The target is the protease inhibitor Inh from Halovulum.

Target sequence: MRAAFLGLCLAVNPALAQVVDPGAFERLSTGRTLSFEQQGLPFGAEQYLPGRRVIWQFADGSCANGIWFPDGPHICFLYDTGGPAQCWLFERRAGNYFARSAGLPPGDPSELRLSGETDGPLACAAPGLGV

Starting binder sequence: MKKLFKKLEKLIEKFGEENFDKAVQEYFKENPGALSSLFSEKDKDKRIKPMEDFLESLIKILEKRAKK

This is the structural model for those sequences.
Amino acid sequence: MRAAFLGLCLAVNPALAQVVDPGAFERLSTGRTLSFEQQGLPFGAEQYLPGRRVIWQFADGSCANGIWFPDGPHICFLYDTGGPAQCWLFERRAGNYFARSAGLPPGDPSELRLSGETDGPLACAAPGLGV
Amino acid sequence: MKKLFKKLEKLIEKFGEENFDKAVQEYFKENPGALSSLFSEKDKDKRIKPMEDFLESLIKILEKRAKK
């Protein structure tokens, strides 16, 4: 009698993620511009500069200056616009990178997907554009 | 706020990211309640002072380390 163990029907989802620690995040980001999508739509792009400095470009093309810093497993961002700090858990899943806001469950609609990487600066790095 | 960001950026450039990360760790260790004000406070008027206090504290920590 070969037991048909239904345990084999407990498929482990291949969506298990590996957290991107702050050191790995620095190697991924610094010197690059990363682009993100949310629910398959362009969300924005961020240029990463030496010294934990960031420049975020919103979907409308405007930019904000900021810094990032590690806090436990999270990568936290603070911008000179006066908005609340944003902390993200960066994860690698099935060859892709994702960012999930701290305190939100896996699969939340606000999750970002890394959609592009370039070595060049954002277009809004030039001074003189109005707010 | 922007003036504090620019000052901090210059200090990070001078002292490096490792010293900046240590300053952040020191701040949150000594100010365990401050995290809530930076991340969760939805009222901008209540958020600005804690944000400025955070930036000023990091600047002070880095400047102290420079004098040693």
């Amino acid at each position: 009698m070969r037991a048909a163990f239904l345990g084999l029907c407990l498929a482990v989802n291949p969506a298990l993620a590996q957290v991107v620690d702050p050191g790995a995040f620095e190697r991924l980001s610094t010197g690059r511009t990363l682009s993100f999508e949310q629910q398959g739509l362009p969300f924005g792009a961020e240029q990463y500069l030496p010294g934990r400095r960031v420049i975020w470009q919103f979907a409308d093309g405007s930019c904000a200056n900021g810094i990032w810093f590690p806090d436990g497993p999270h990568i936290c961002f603070l911008y000179d616009t006066g908005g609340p700090a944003q902390c993200w858990l960066f994860e690698r899943r099935a060859g892709n990178y994702f960012a999930r806001s701290a305190g939100l469950p896996p699969g939340d609609p606000s999750e970002l997907r890394l959609s592009g990487e370039t070595d060049g600066p954002l277009a809004c790095a030039a001074p003189g554009l109005g707010v | 706020m922007k003036k504090l960001f620019k000052k901090l950026e210059k200090l990070i450039e001078k002292f490096g990211e490792e010293n900046f990360d240590k300053a952040v760790q020191e701040y949150f260790k000594e100010n365990p309640g401050a995290l809530s004000s930076l991340f969760s406070e939805k009222d901008k008027d209540k958020r600005i002072k804690p944000m400025e206090d955070f930036l000023e504290s990091l600047i002070k920590i880095l400047e102290k380390r420079a004098k040693k």

All structures here are predicted, and every effect on binding is judged from those models rather than measured.

Tryptophan in place of Glu17, in the binder's second helix, probably leaves it binding the target far less tightly. The glutamate lies against the target's Gly51 and Arg52 and hydrogen-bonds to the Gly51 backbone, though its charge sits near that of the target's Glu26. Tryptophan keeps the bond and reaches Ile67 as well, but the binder shifts: its Glu9, Ile12 and Phe20 lose their packing on the target's Arg53, Gly51 and Arg52, respectively. The large ring seems to fit only at its neighbours' expense, so the starting sequence remains the working design.

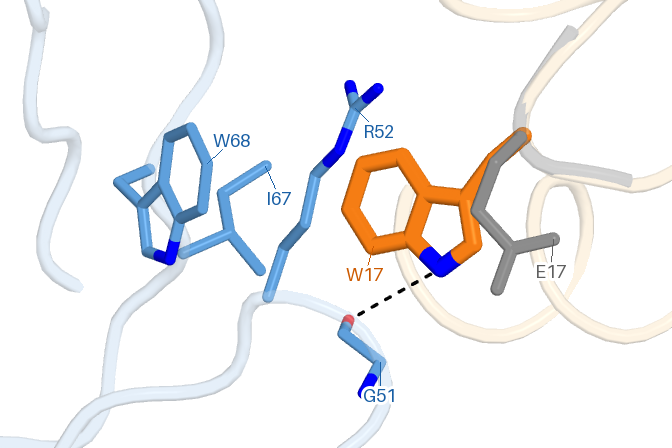
Tryptophan in place of Glu17 near target Gly51, Arg52, Ile67 and Trp68, with the old binder laid onto the new pose, the old side chain gray, the new one orange and target residues blue. Only one of the repeated predictions is pictured each time, with dashes for its possible hydrogen bonds; only those that persist from model to model count as bonds in the text.

Serine in place of Glu9, leucine in place of Phe20 and aspartate in place of Glu41 together make what is likely a poorer binder than the working design. In the first helix, Ser9 cannot keep the salt bridge to the target's Arg53, although the binder's Glu13 takes it over. Leu20 only grazes the target, whereas phenylalanine rests on its Arg52 and Phe69. Loop position 41 contributes little in either form. Lost packing may explain the drop, but the mutations cannot be judged separately, and none is kept.

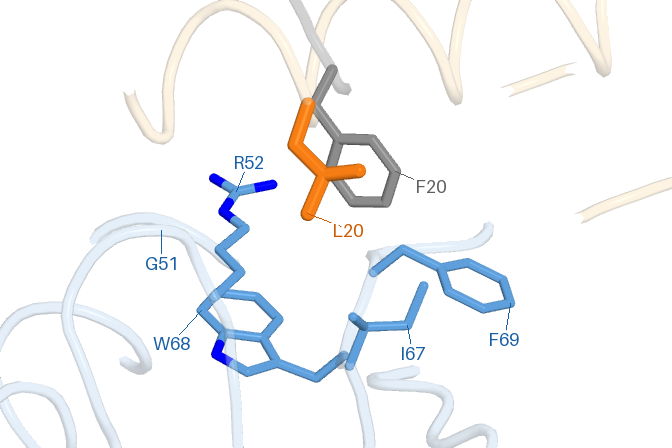
Leucine in place of Phe20, with target Gly51, Arg52, Ile67, Trp68 and Phe69.

Should phenylalanine be adopted in place of Leu38, in the third helix, the target is expected to be held about equally tightly. Leu38 meets the target's Ala85 through a hydrogen bond between the two backbones. Phenylalanine trades that bond for packing on the same alanine, and the binder's Ile48 gains contact with the target's Gly82. The exchange appears even, and leucine stays.

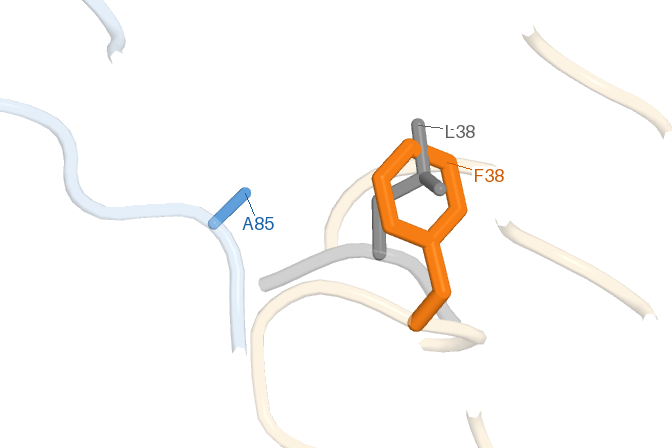
Phenylalanine in place of Leu38, beside target Ala85.

Lysine in place of Arg47, in the fourth helix, probably leaves the binder gripping much less tightly. The arginine lies along the target's Gly83 and Pro84 and donates a hydrogen bond to the backbone of Gly82. Lysine makes no lasting contact at all. Positive charge is evidently not enough: this loop seems to need the reach and flat, hydrogen-bonding tip of arginine, which is retained.

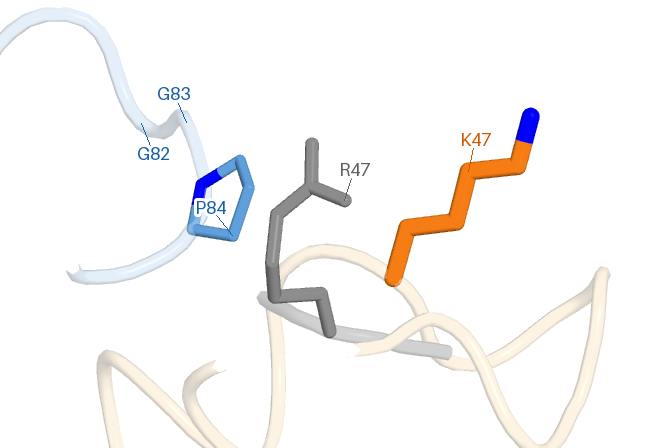
Lysine in place of Arg47, with target Gly82, Gly83 and Pro84.

With tyrosine in place of Lys2, near the start of the first helix, the variant is likely on par with the working design. Lysine rests on the target's Asp80, while tyrosine lies on Asn65. The binder's Phe5 also picks up Asn65 but lets go of the target's Tyr79, Lys6 comes up against the like-charged target Arg53, and Glu17 leaves Gly51. Gains and losses seem to cancel, and the mutation is not taken up.

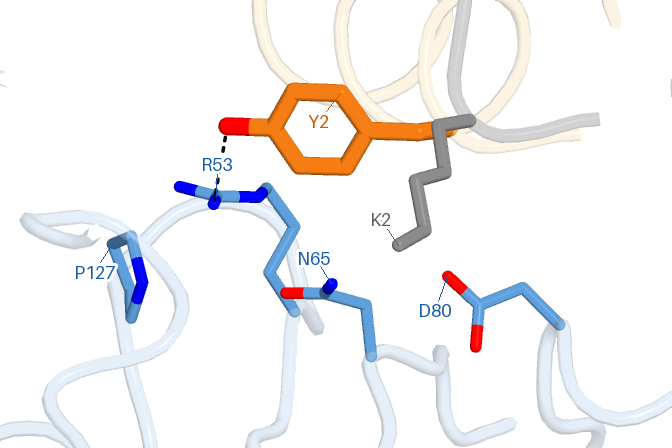
Tyrosine in place of Lys2, with the old binder laid onto the new pose and target Arg53, Asn65, Asp80 and Pro127 drawn.

Should valine be adopted in place of Arg47, the target is predicted to be held more weakly. The short, branched side chain still touches the target's Pro84, but it loses Gly83 and has no donor for the Gly82 backbone. That remaining contact may be why it fares less badly than lysine. Arginine stays.

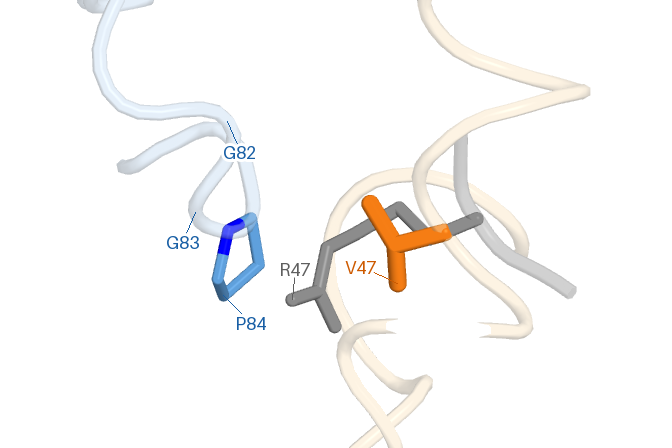
Valine in place of Arg47, facing target Gly82, Gly83 and Pro84.

Phenylalanine in place of Arg47 probably leaves the binder attached less tightly. The ring covers the target's Gly83 and Pro84, as arginine does, yet cannot hydrogen-bond to Gly82. Since preserving the packing is not sufficient, the bond itself appears to matter, and the working design is unchanged.

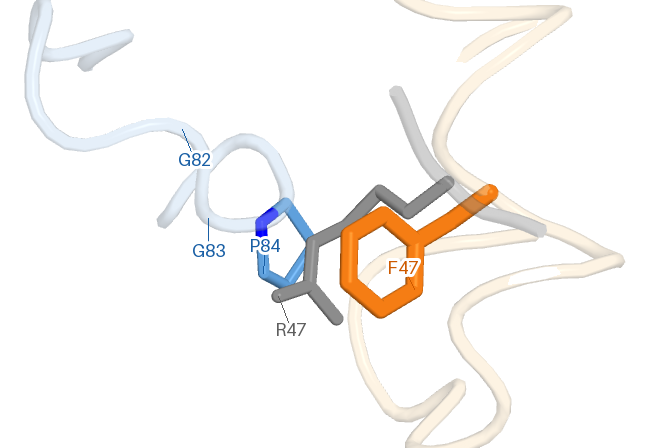
Phenylalanine in place of Arg47, alongside target Gly82, Gly83 and Pro84.

Glutamine in place of Phe39, in the third helix, gives what is likely a better binder than the working design. Phenylalanine sits against the target's Cys76, Ala85 and Cys87, and glutamine keeps only Ala85 and Cys87. The contacts do not explain the gain, though a slimmer, polar side chain may settle more easily here. This variant becomes the working design.

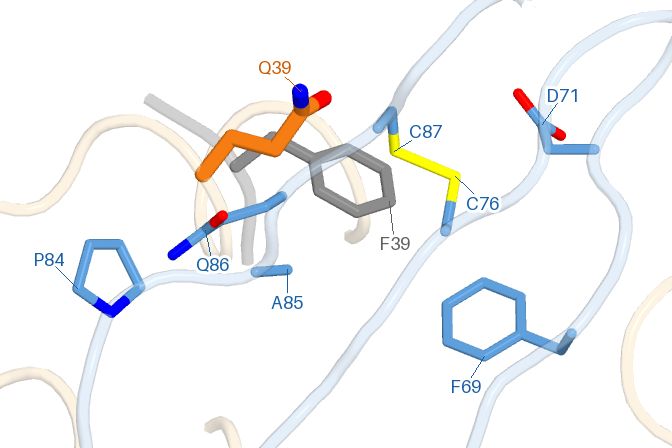
Glutamine in place of Phe39, with target Phe69, Asp71, Cys76, Pro84, Ala85, Gln86 and Cys87.

Should phenylalanine in place of Gln39, isoleucine in place of Arg47 and aspartate in place of Glu52 be adopted together, the target is expected to be held far more weakly. Phe39 adds contact with the target's Gln86, but Ile47 only brushes Gly82 and Pro84, without arginine's hydrogen bond. Binder position 52 has no stable contact either way. The binder's Lys44 also loses its bond to the target's Thr81 backbone, and Leu35 comes off the target's Phe69. Earlier results make positions 39 and 47 both plausible causes, in unknown shares. All three mutations are dropped.

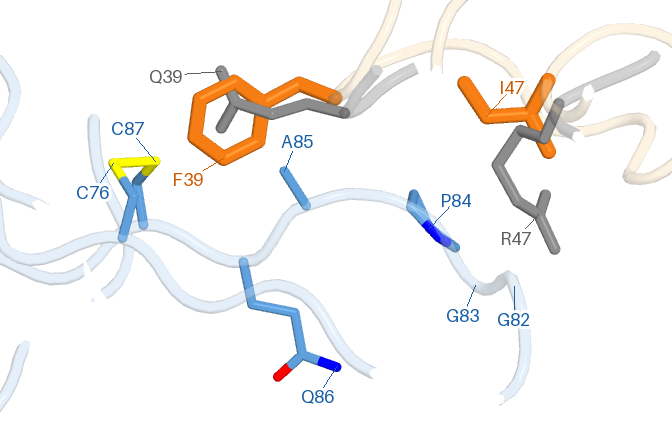
Phenylalanine in place of Gln39 and isoleucine in place of Arg47, with target Cys76 and Gly82 through Cys87.

Methionine in place of Leu38 probably leaves the binder holding on about as tightly. The hydrogen bond to the target's Ala85 persists, as suits an interaction made by the main chain rather than the side chain. The working design keeps leucine.

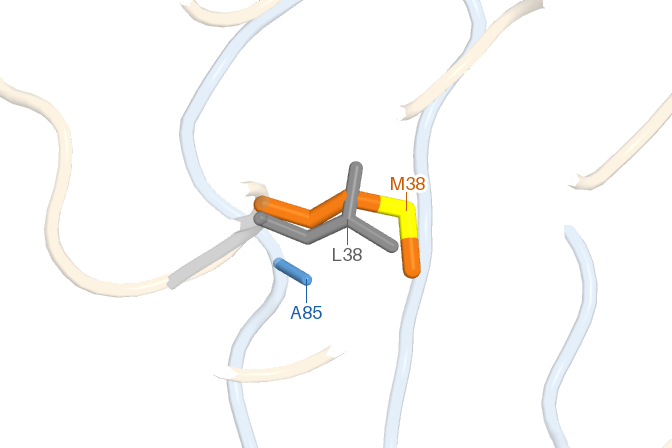
Methionine in place of Leu38, next to target Ala85.

Isoleucine in place of Met51, in the fourth helix, yields a binder likely on par with the working design. Both side chains pack against the target's Leu78 and Gly82, and the binder's Met1 now touches Gly82 too. A similarly sized hydrophobic residue seems to fill the space equally well. Met51 is retained.

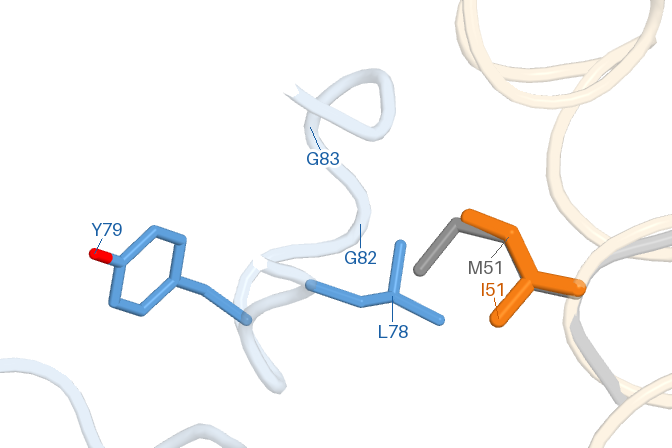
Isoleucine in place of Met51, with target Leu78, Tyr79, Gly82 and Gly83.

Should leucine be adopted in place of Phe28, in the second helix, the target is predicted to be held more tightly. The phenylalanine leans on the target's Phe69, whereas leucine touches Asp71. The binder's Leu35 gains the target's Cys76, while Met51 loses Leu78. Removing the ring may let the second and third helices sit more comfortably, although the contacts show no clear net benefit. Leu28 joins Gln39 in the working design.

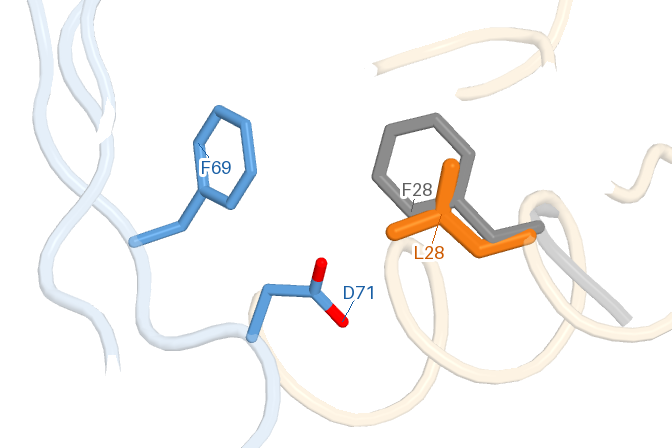
Leucine in place of Phe28, with target Phe69 and Asp71.

Asparagine in place of Glu17 probably leaves the binder bound just about as tightly. It stays against the target's Arg52 and removes the negative charge near the target's Glu26, but gives up both the packing and the hydrogen bond at Gly51. These effects may offset each other, and the smaller residue apparently avoids the crowding suspected with tryptophan. The working design is left as it is.

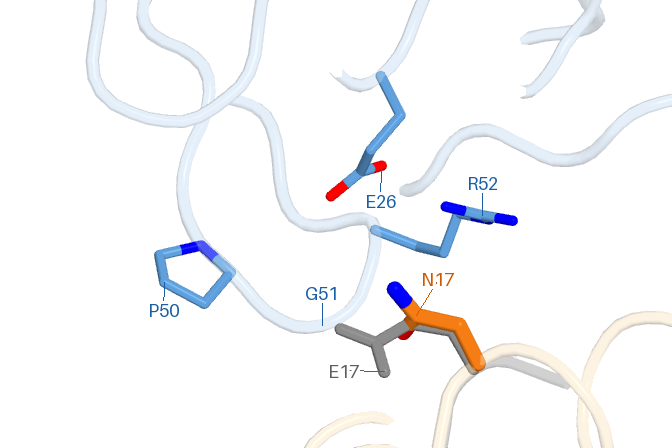
Asparagine in place of Glu17, with target Glu26, Pro50, Gly51 and Arg52.

Arginine in place of Phe5, lysine in place of Phe20 and valine in place of Leu38 together give what is likely a far poorer binder than the working design. No reliable bound arrangement emerges, so the new contacts are unknown. Beforehand, Phe5 spans the target's Gly66, Ile67, Leu78, Tyr79 and Asp80, Phe20 covers Arg52 and Phe69, and Leu38 bonds to Ala85. Putting charges where two rings meet a largely nonpolar surface is a plausible cause, but no mutation is tested alone. The variant is discarded.

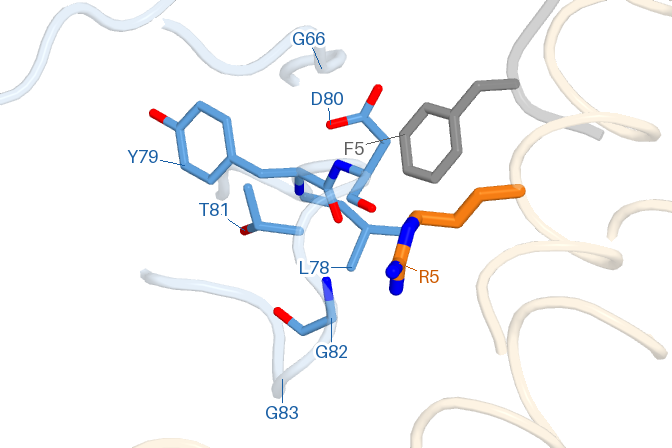
Arginine in place of Phe5, with target Gly66 and Leu78 through Gly83.

Should tyrosine in place of Glu9, asparagine in place of Glu17 and glutamine in place of Lys68 be adopted together, the target is expected to be held more tightly. Tyr9 gives up the salt bridge to the target's Arg53 but still lies against that residue, extends over Gly66 and Ile67, and hydrogen-bonds to the Gly66 backbone. Asn17 again touches only Arg52, and the binder's terminal residue 68 has no steady contact before or after. Because Asn17 alone makes little difference, tyrosine's ring and hydroxyl are the likeliest source of the gain, though this is an inference. All three enter the working design.

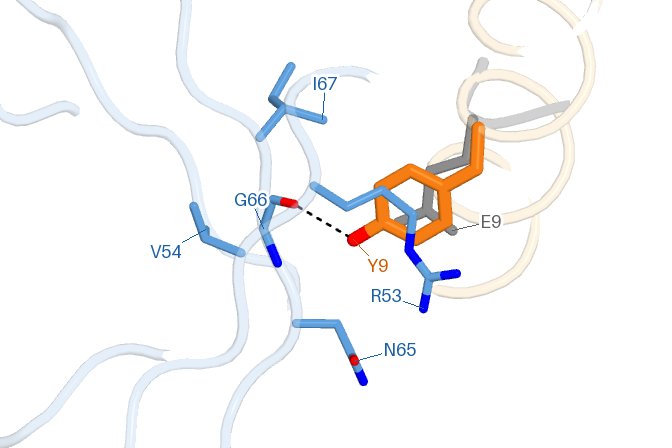
Tyrosine in place of Glu9, with target Arg53, Val54, Asn65, Gly66 and Ile67.

Serine in place of Met51 probably leaves the binder binding less tightly. Methionine packs on the target's Gly82, while serine loses that contact and hardly reaches Leu78. The binder's Asn17 gains a hydrogen bond to the target's Glu26, but Gln25 loses one to the target's Pro70 backbone. Given that isoleucine is tolerated, position 51 seems to need hydrophobic bulk. Methionine stays.

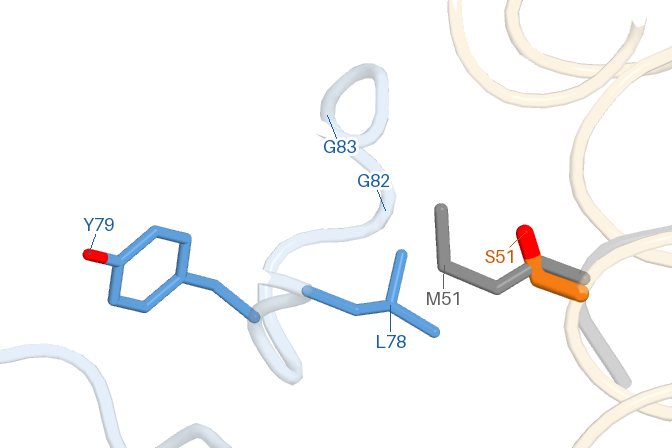
Serine in place of Met51, near target Leu78, Tyr79, Gly82 and Gly83.

With isoleucine in place of Leu38, the binder is likely a match for the working design. It keeps the backbone bond to the target's Ala85 and adds packing there. Elsewhere, the binder's Leu28 settles against the target's Asp71 and Gln25 loses its bond to Pro70. Position 38 again looks indifferent among sizeable hydrophobic residues, and leucine is kept.

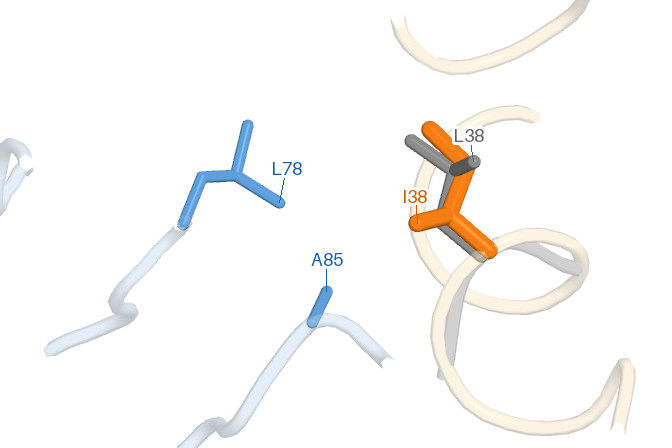
Isoleucine in place of Leu38, with target Leu78 and Ala85.

Should threonine be adopted in place of Leu8, in the first helix, the target is predicted to be held about equally tightly. Either residue merely skims the target's Ile67, which may explain why a smaller, more polar one is tolerated. The bond from the binder's Gln25 to the target's Pro70 lapses without evident cost. The mutation is not carried forward.

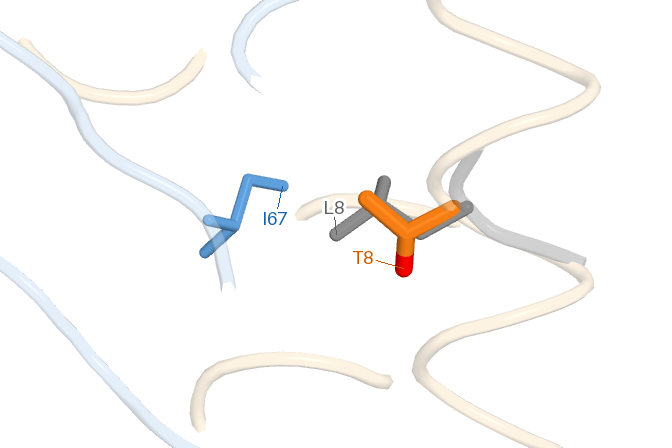
Threonine in place of Leu8, beside target Ile67.

The best design overall carries Tyr9, Asn17, Leu28, Gln39 and Gln68. It is predicted to bind far better than the starting design, with a confidently modelled interface.

Final binder sequence: MKKLFKKLYKLIEKFGNENFDKAVQEYLKENPGALSSLQSEKDKDKRIKPMEDFLESLIKILEKRAKQ

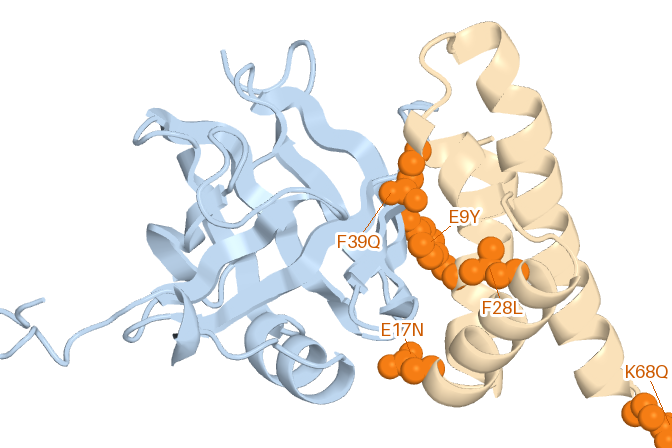
The whole final complex, with the target pale blue, the binder pale orange and the side chains that differ from the start as orange spheres.

The predictions favor a binder that covers the target's strand residues Ile67, Phe69 and Leu78 with nonpolar side chains. The binder's Phe5, Phe20, Val24, Leu35 and Phe54 do this, although none is tested singly. Around that patch, the models favor hydrogen bonds to exposed target backbone, above all from Arg47 to Gly82, and apparently from Tyr9 to Gly66. Further bonds link the binder's Leu38 to Ala85 and Lys44 to Thr81, and salt bridges join its Lys2 and Asp21 to the target's Asp80 and Arg52.

In the binder, position 47 is predicted to need arginine, and position 51 a substantial hydrophobic residue such as methionine or isoleucine. Leucine at 28 and glutamine at 39 are favored over phenylalanine, while positions 2, 8 and 38 accept the single changes tried. The predictions argue against replacing Arg47, even with lysine, against tryptophan at 17 or serine at 51, and, less certainly, against swapping the rings at 5 and 20 for charged side chains.